The target is an acyl carrier protein from Lysinibacillus: MDIREYVLTSLQEKHEIEKLENLDELNYVEEGYVDSFGLVQFVFDLEEQFNITFSDEEMMSKDFQIVGKLIQLIEDKLSNL

The starting binder is a nanobody (VHH): QVQLQESGGGLVQAGGSLRLSCAVSGITFPIGRMYWYRQAPGKQRELVAIILESEPPFYADSAKGRFTISRDNTKNTVYLQMDNLKPEDTAVYYCNALIDGRHYWGQGTQVTVSS

Predicted complex (target, then binder):
């Protein structure tokens, strides 16, 4: 499973991503791709898709809202399985 | 063996109220996040409300102001108080709990709101 592809595809279902440059630095909550409730739904979807869990602290962190840092966090959790 | 059991569903007229319960048994770990989802026939399952360990609850726009999620840790039970019910609230309601790093689902309880 391609983590980056899943993350980006999920975000694009609601909005077209206009710039591909610096996509890893995109804050998808601040840019309006998801709201706070949408974030909680997205967390659940990620947890089911990758069979991982995020703590409440991780889910609420600013870094979780940044595409590249979210992908890295998912990769880190999968490498610890 | 972890089990989640929903109850409290039924038939109610529009404008009425129902209180759903989800009792969790067979656990040796504290219950983490708890969720209420619903699924109407022919539609995708949708999140209705979530209660976290340390943050205020989150609600779907369709539920805000009408539904209240709460929990009683002495009974290992989560509740969904549903007020001012509308026909579009008709669905099977499912609870989900995160326990020791795993998500568990209940069997669902039918809520039917007549006009």

The site is mostly helical. The target's Phe37, Val40, Phe44, Met59 and Met60 offer nonpolar surface, while its Glu47, Glu48 and Asp56 supply negative charge. The nanobody meets them with its three CDR loops and part of its framework. Numbering runs sequentially along each chain and follows no antibody scheme.

All structures and outcomes here are computed, and none has been tested by experiment. Each candidate is made from, and compared with, the best design so far, called the template.

## Candidate 1: positions 96 and 101

CDR3 receives glutamine in place of Asn96 and arginine in place of Gly101. Asn96 rests against target Phe44, and Gly101 grazes target Thr53. The candidate is predicted to associate less readily than the template and is set aside. Both new residues keep the old contacts, which leaves the decline unexplained.

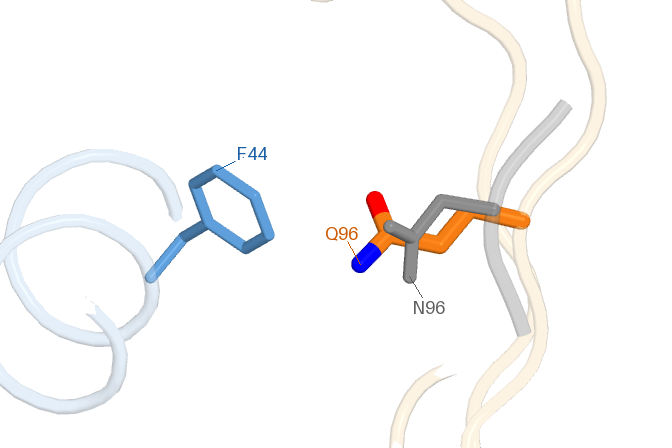
Glutamine (orange) in place of Asn96 (gray), with target Phe44 (blue). These views use one predicted model apiece and draw its polar contacts as dashes; the text follows the consensus of the predictions, so the two can differ.

## Candidate 2: positions 33 and 35

CDR1 takes glycine in place of Arg33 and glutamine in place of Tyr35. Arg33 forms salt bridges with target Glu47 and Asp56 and a hydrogen bond to the backbone of target Phe54; Tyr35 lies against target Phe44. The computed verdict is strongly detrimental, and no reliable complex emerges. Removing a cation from between two acids is a plausible cause, though the lost ring may also matter.

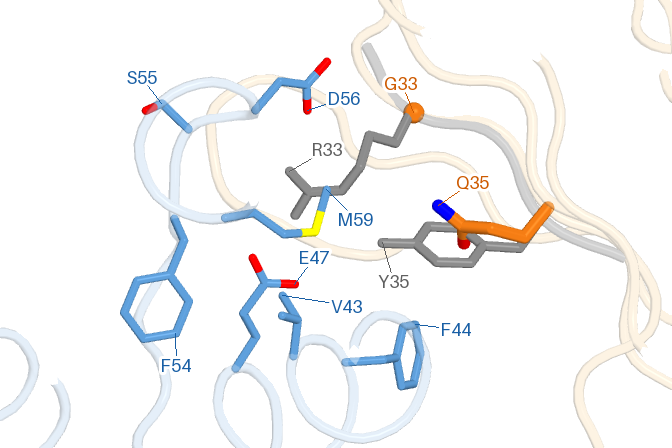
Glycine in place of Arg33 and glutamine in place of Tyr35, overlaid on the template's pose near target Phe44, Glu47 and Asp56.

## Candidate 3: positions 33 and 35

Here the edits are tyrosine in place of Arg33, the partner of target Glu47 and Asp56, and phenylalanine in place of Tyr35, which meets target Phe44. The binder is predicted to hold the target far less firmly, and its placement is uncertain. Phenylalanine preserves a ring, so suspicion falls more on the missing charge.

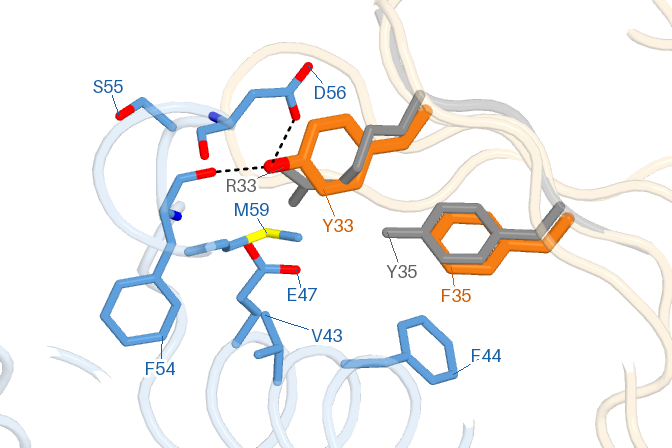
Tyrosine in place of Arg33 and phenylalanine in place of Tyr35, with target Phe44, Glu47 and Asp56.

## Candidate 4: positions 35 and 58

Phenylalanine in place of Tyr35 now accompanies proline in place of Phe58, in CDR2. Tyr35 touches target Phe44, and Phe58 covers target Phe37, Val40 and Met60. Predicted binding worsens sharply, with no dependable geometry. Proline may distort the backbone, but a cost from losing the tyrosine hydroxyl cannot be excluded.

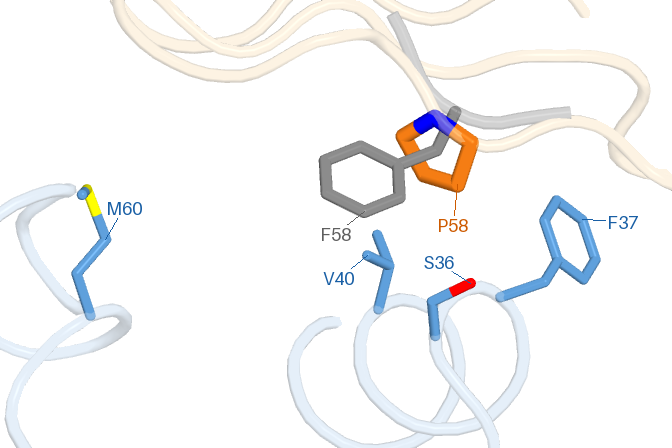
Proline in place of Phe58, with target Phe37, Val40 and Met60.

## Candidate 5: positions 55 and 96

This candidate has leucine in place of Glu55, a CDR2 residue with no lasting target contact, and glutamate in place of Asn96, beside target Phe44. Its complex is expected to form far less readily and cannot be modelled with confidence. A carboxylate pressed against a nonpolar ring on an acidic target is probably unfavorable.

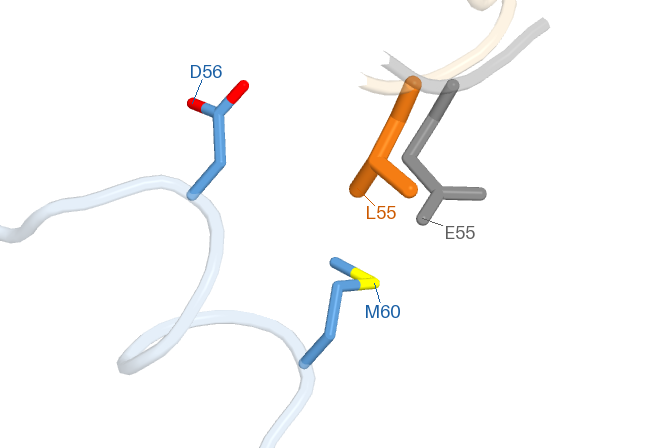
Leucine in place of Glu55, with target Asp56 and Met60.

## Candidate 6: positions 33 and 53

The edits are asparagine in place of Arg33 and aspartate in place of Glu53, in CDR2. Both old residues meet target Asp56: Arg33 by a salt bridge, Glu53 by a backbone hydrogen bond despite their like charges. The edits are predicted to leave a much poorer binder, with no settled orientation. They remove a positive charge and keep a negative one, which likely suits this acidic patch badly.

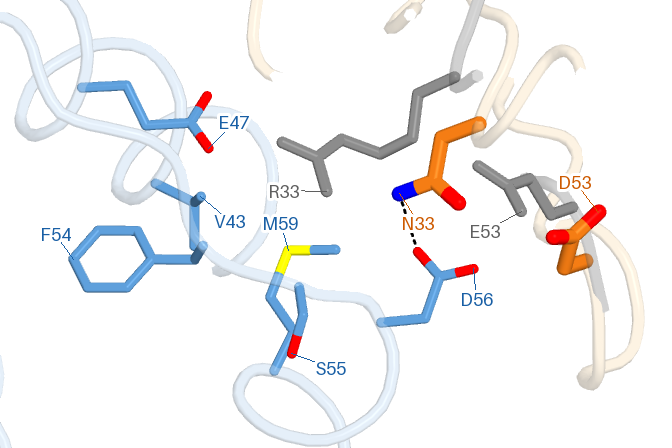
Asparagine in place of Arg33 and aspartate in place of Glu53, with target Glu47, Phe54 and Asp56.

## Candidate 7: positions 35 and 54

Tryptophan in place of Tyr35 enlarges the ring facing target Phe44, and glycine in place of Ser54 trims a CDR2 residue that brushes target Asp56. The modelled binder associates less readily than the template. Trp35 still meets Phe44, and binder Leu98 gains contact with target Thr53, but Gly54 has no steady partner. Either the added bulk or a looser loop could be responsible.

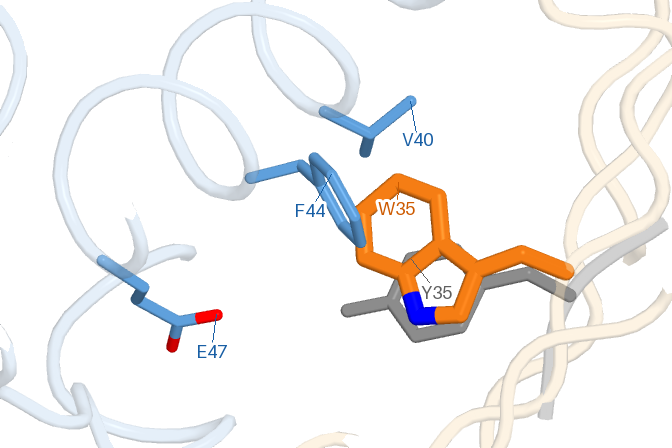
Tryptophan in place of Tyr35, with target Val40, Phe44 and Glu47.

## Candidate 8: positions 33 and 59

Glycine in place of Arg33 is paired with serine in place of Tyr59, in CDR2. Arg33 bridges target Glu47 and Asp56, while Tyr59 skims target Phe37. The prediction is strongly detrimental and yields no trustworthy arrangement. Since Tyr59 is peripheral, the lost arginine is the likelier cause.

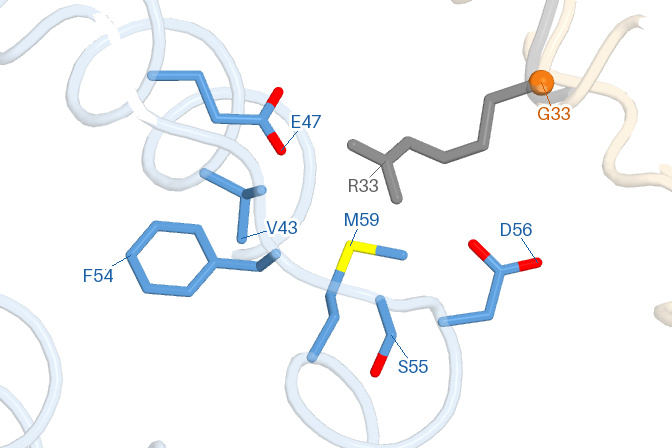
Glycine in place of Arg33, overlaid on the template's pose near target Glu47, Phe54 and Asp56.

## Candidate 9: positions 33 and 58

Next come valine in place of Arg33, at the target's acidic pair, and tryptophan in place of Phe58, over target Phe37, Val40 and Met60. The binder is expected to hold far less firmly, and no clear binding mode appears. Valine offers neither reach nor charge, which may be explanation enough; tryptophan's own effect is unknown.

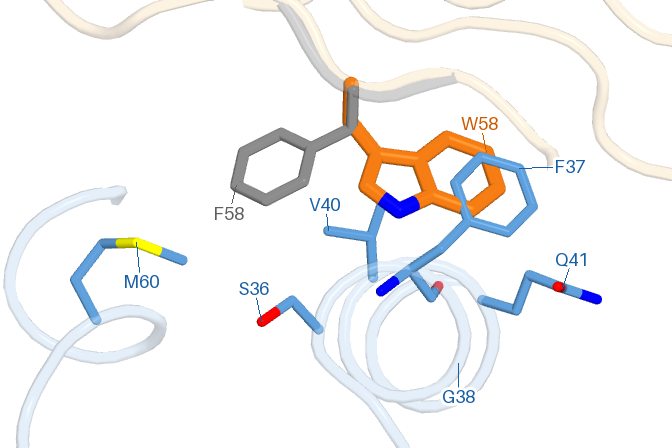
Tryptophan in place of Phe58, overlaid on the template's pose near target Phe37, Val40 and Met60.

## Candidate 10: positions 33 and 59

Lysine in place of Arg33 changes the cation facing target Glu47 and Asp56, and aspartate in place of Tyr59 alters a glancing contact with target Phe37. Computed binding worsens greatly, leaving the complex undefined. Lysine may be unable to reproduce arginine's spread of hydrogen bonds, and the added acid may repel the target.

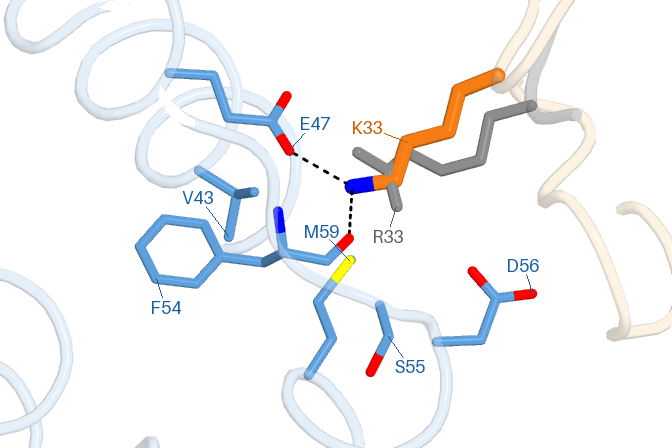
Lysine in place of Arg33, with target Glu47, Phe54 and Asp56.

## Candidate 11: positions 35 and 96

Two neighbors of target Phe44 change together, with arginine in place of Tyr35 and glycine in place of Asn96. The complex is predicted to form less readily. Arg35 lies against Phe44, but Gly96 does not, and the binder's framework residues Tyr37 and Trp105 lose it too. Binder Arg33 and Ile50 now reach that ring, and Ile50 also meets target Phe37. This rearrangement apparently fails to replace the aromatic enclosure.

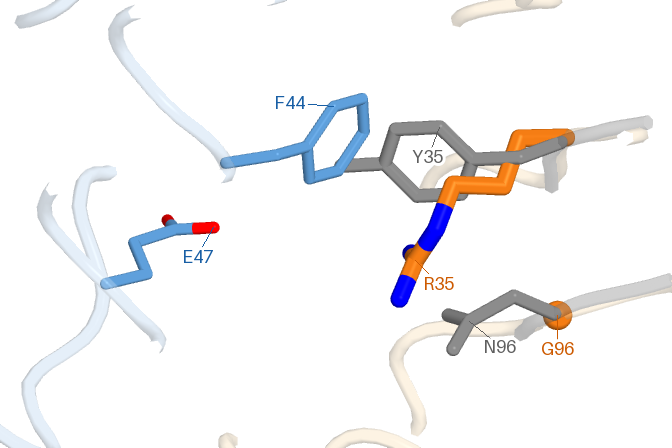
Arginine in place of Tyr35 and glycine in place of Asn96, with target Phe44 and Glu47.

## Candidate 12: positions 33 and 58

The binder takes isoleucine in place of Arg33, which pairs with target Glu47 and Asp56, and valine in place of Phe58, which spans target Phe37, Val40 and Met60. The prediction is a much poorer binder, without a credible placement. Isoleucine cannot form salt bridges, a likely cause, though the smaller valine may contribute. The starting design remains the template.

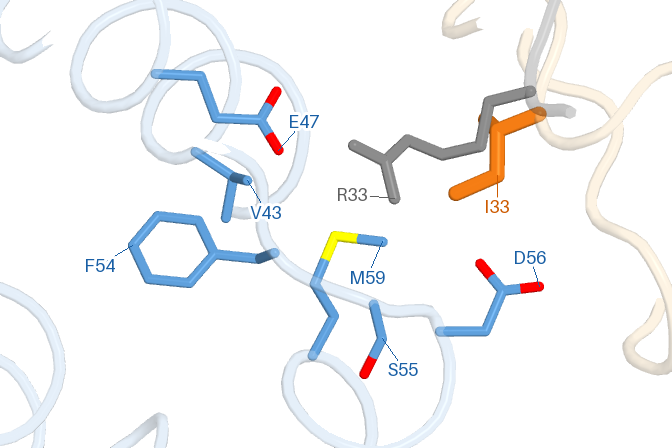
Isoleucine in place of Arg33, with target Glu47, Phe54 and Asp56.

## Candidate 13: positions 52 and 58

CDR2 receives phenylalanine in place of Leu52, which touches target Met59, and lysine in place of Phe58, which touches target Phe37, Val40 and Met60. The candidate is predicted to associate more readily and becomes the template, with both edits carried forward.

Phe52 spreads over target Asp56, Met59 and Met60. Lys58 keeps contact with target Phe37 and Val40 and adds a hydrogen bond to target Ser36. The new ring seems to take over Met60, while lysine supplies a nonpolar stem and a polar tip. Neither edit can be credited alone.

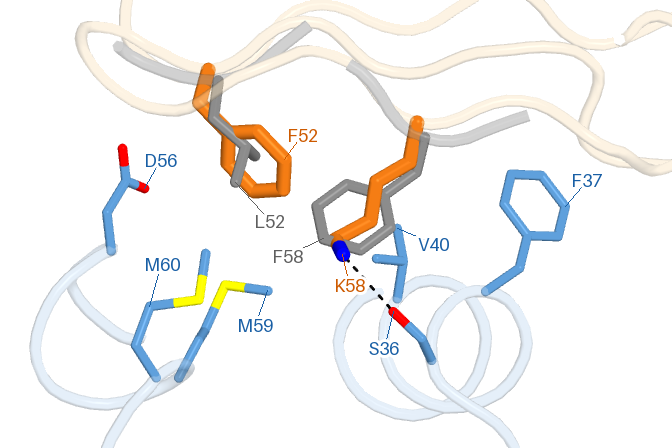
Phenylalanine in place of Leu52 and lysine in place of Phe58, with target Ser36, Val40, Met59 and Met60.

## Candidate 14: positions 35 and 52

The edits are methionine in place of Tyr35, against target Phe44, and asparagine in place of Phe52, against target Asp56, Met59 and Met60. The computed verdict is heavily detrimental, and the binder's position is unresolved. Taking rings away from two nonpolar patches probably costs too much packing.

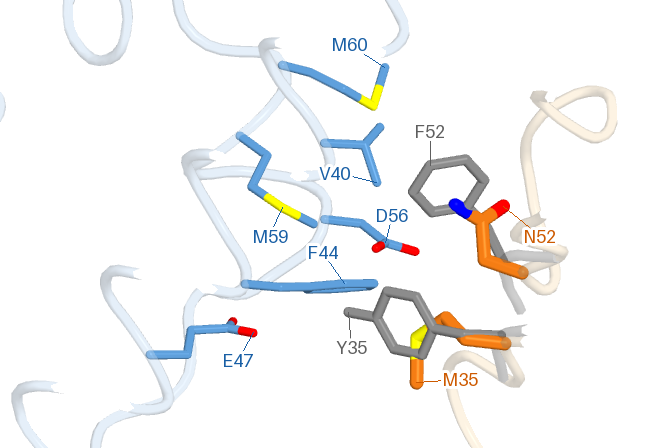
Methionine in place of Tyr35 and asparagine in place of Phe52, with target Phe44, Met59 and Met60.

## Candidate 15: positions 35 and 58

Tryptophan in place of Tyr35, at target Phe44, joins threonine in place of Lys58, which reaches target Ser36, Phe37 and Val40. The modelled binder holds the target far less firmly. Trp35 retains Phe44, but Thr58 keeps only Phe37. Binder Glu53 no longer sits close to the like charge of target Asp56, yet any relief seems outweighed by threonine's short reach, tryptophan's bulk, or both.

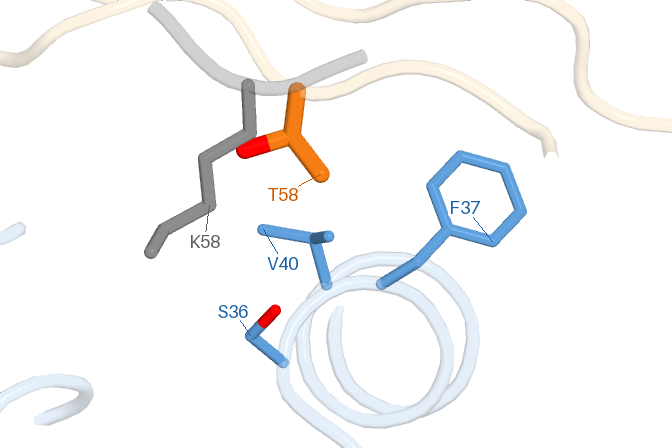
Threonine in place of Lys58, with target Ser36, Phe37 and Val40.

## Candidate 16: positions 33 and 50

This candidate has lysine in place of Arg33 and methionine in place of Ile50, in CDR2. In this template Arg33 leans on target Met59 besides making its polar contacts, and Ile50 meets target Val40. Predicted binding worsens severely, with no convincing complex. Charge alone again appears insufficient at position 33, although methionine may share the blame.

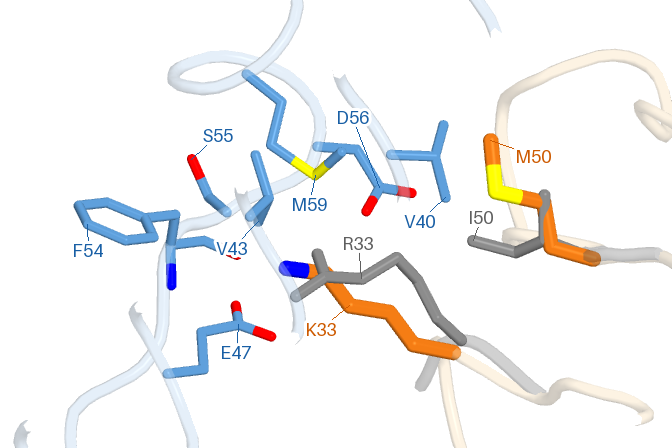
Lysine in place of Arg33 and methionine in place of Ile50, overlaid on the template's pose near target Val40, Glu47 and Asp56.

## Candidate 17: positions 31 and 101

Valine in place of Ile31 shortens a CDR1 residue with no persistent target contact, and glutamate in place of Gly101 adds a side chain where the binder grazes target Thr53. The complex is expected to form more readily, and both edits enter the template. Neither position changes its contacts, though binder Arg33 now also packs against target Asp56. The benefit may be indirect; the local contacts do not explain it.

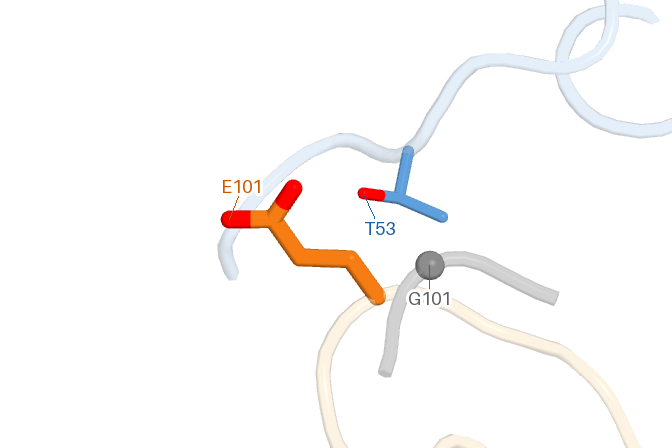
Glutamate in place of Gly101, with target Thr53.

## Candidate 18: positions 53 and 98

The edits are arginine in place of Glu53, whose charge lies near target Asp56, and isoleucine in place of Leu98, a CDR3 residue resting on target Thr53. They are predicted to leave a better binder, and both are kept. Arg53 only brushes Asp56, so relief of repulsion is a likelier reason than a new salt bridge. Ile98 lightly touches target Glu47 and Thr53, and binder Glu101 gains a backbone hydrogen bond to Thr53, which may also help.

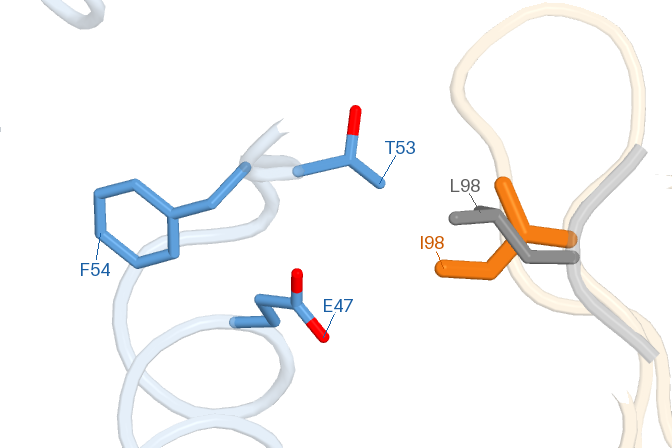
Isoleucine in place of Leu98, with target Glu47, Thr53 and Phe54.

## What the target asks of a binder

Candidate 18 is the best design overall, predicted to bind far better than the start through a confidently modelled interface. It carries the new residues Val31, Phe52, Arg53, Lys58, Ile98 and Glu101.

Its sequence is: QVQLQESGGGLVQAGGSLRLSCAVSGITFPVGRMYWYRQAPGKQRELVAIIFRSEPPKYADSAKGRFTISRDNTKNTVYLQMDNLKPEDTAVYYCNAIIDERHYWGQGTQVTVSS

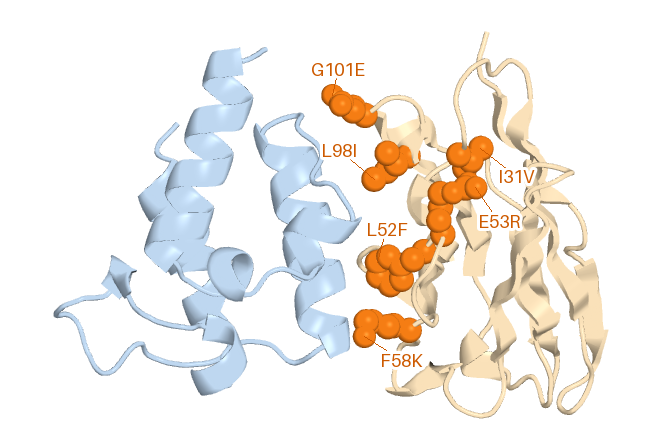
The final complex, with the target pale blue, the binder pale orange and side chains that differ from the start as orange spheres.

The predictions favor arginine at binder position 33, where one side chain joins target Glu47, Asp56 and the backbone of Phe54. Every candidate replacing it, even with lysine, fares far worse. They also favor enclosing target Phe44 with binder Tyr35, Tyr37, Asn96, His103 and Trp105; every candidate altering position 35 or 96 loses ground. In the framework, the unedited Arg45 pairs with target Glu48, and Leu47 covers target Phe37, Val40 and Gln41.

In CDR2, the favored combination is an aromatic ring at 52 over the target's methionines, a long side chain with a hydrogen-bonding tip at 58 for target Val40 and Ser36, and no negative charge at 53 beside target Asp56. Acids are not excluded everywhere, since Glu101 is accommodated near target Thr53.

The predictions argue against disturbing Arg33, reshaping the enclosure around target Phe44, or placing short side chains at 52 and 58. Because every candidate carries two edits, each of these preferences is an inference from paired changes.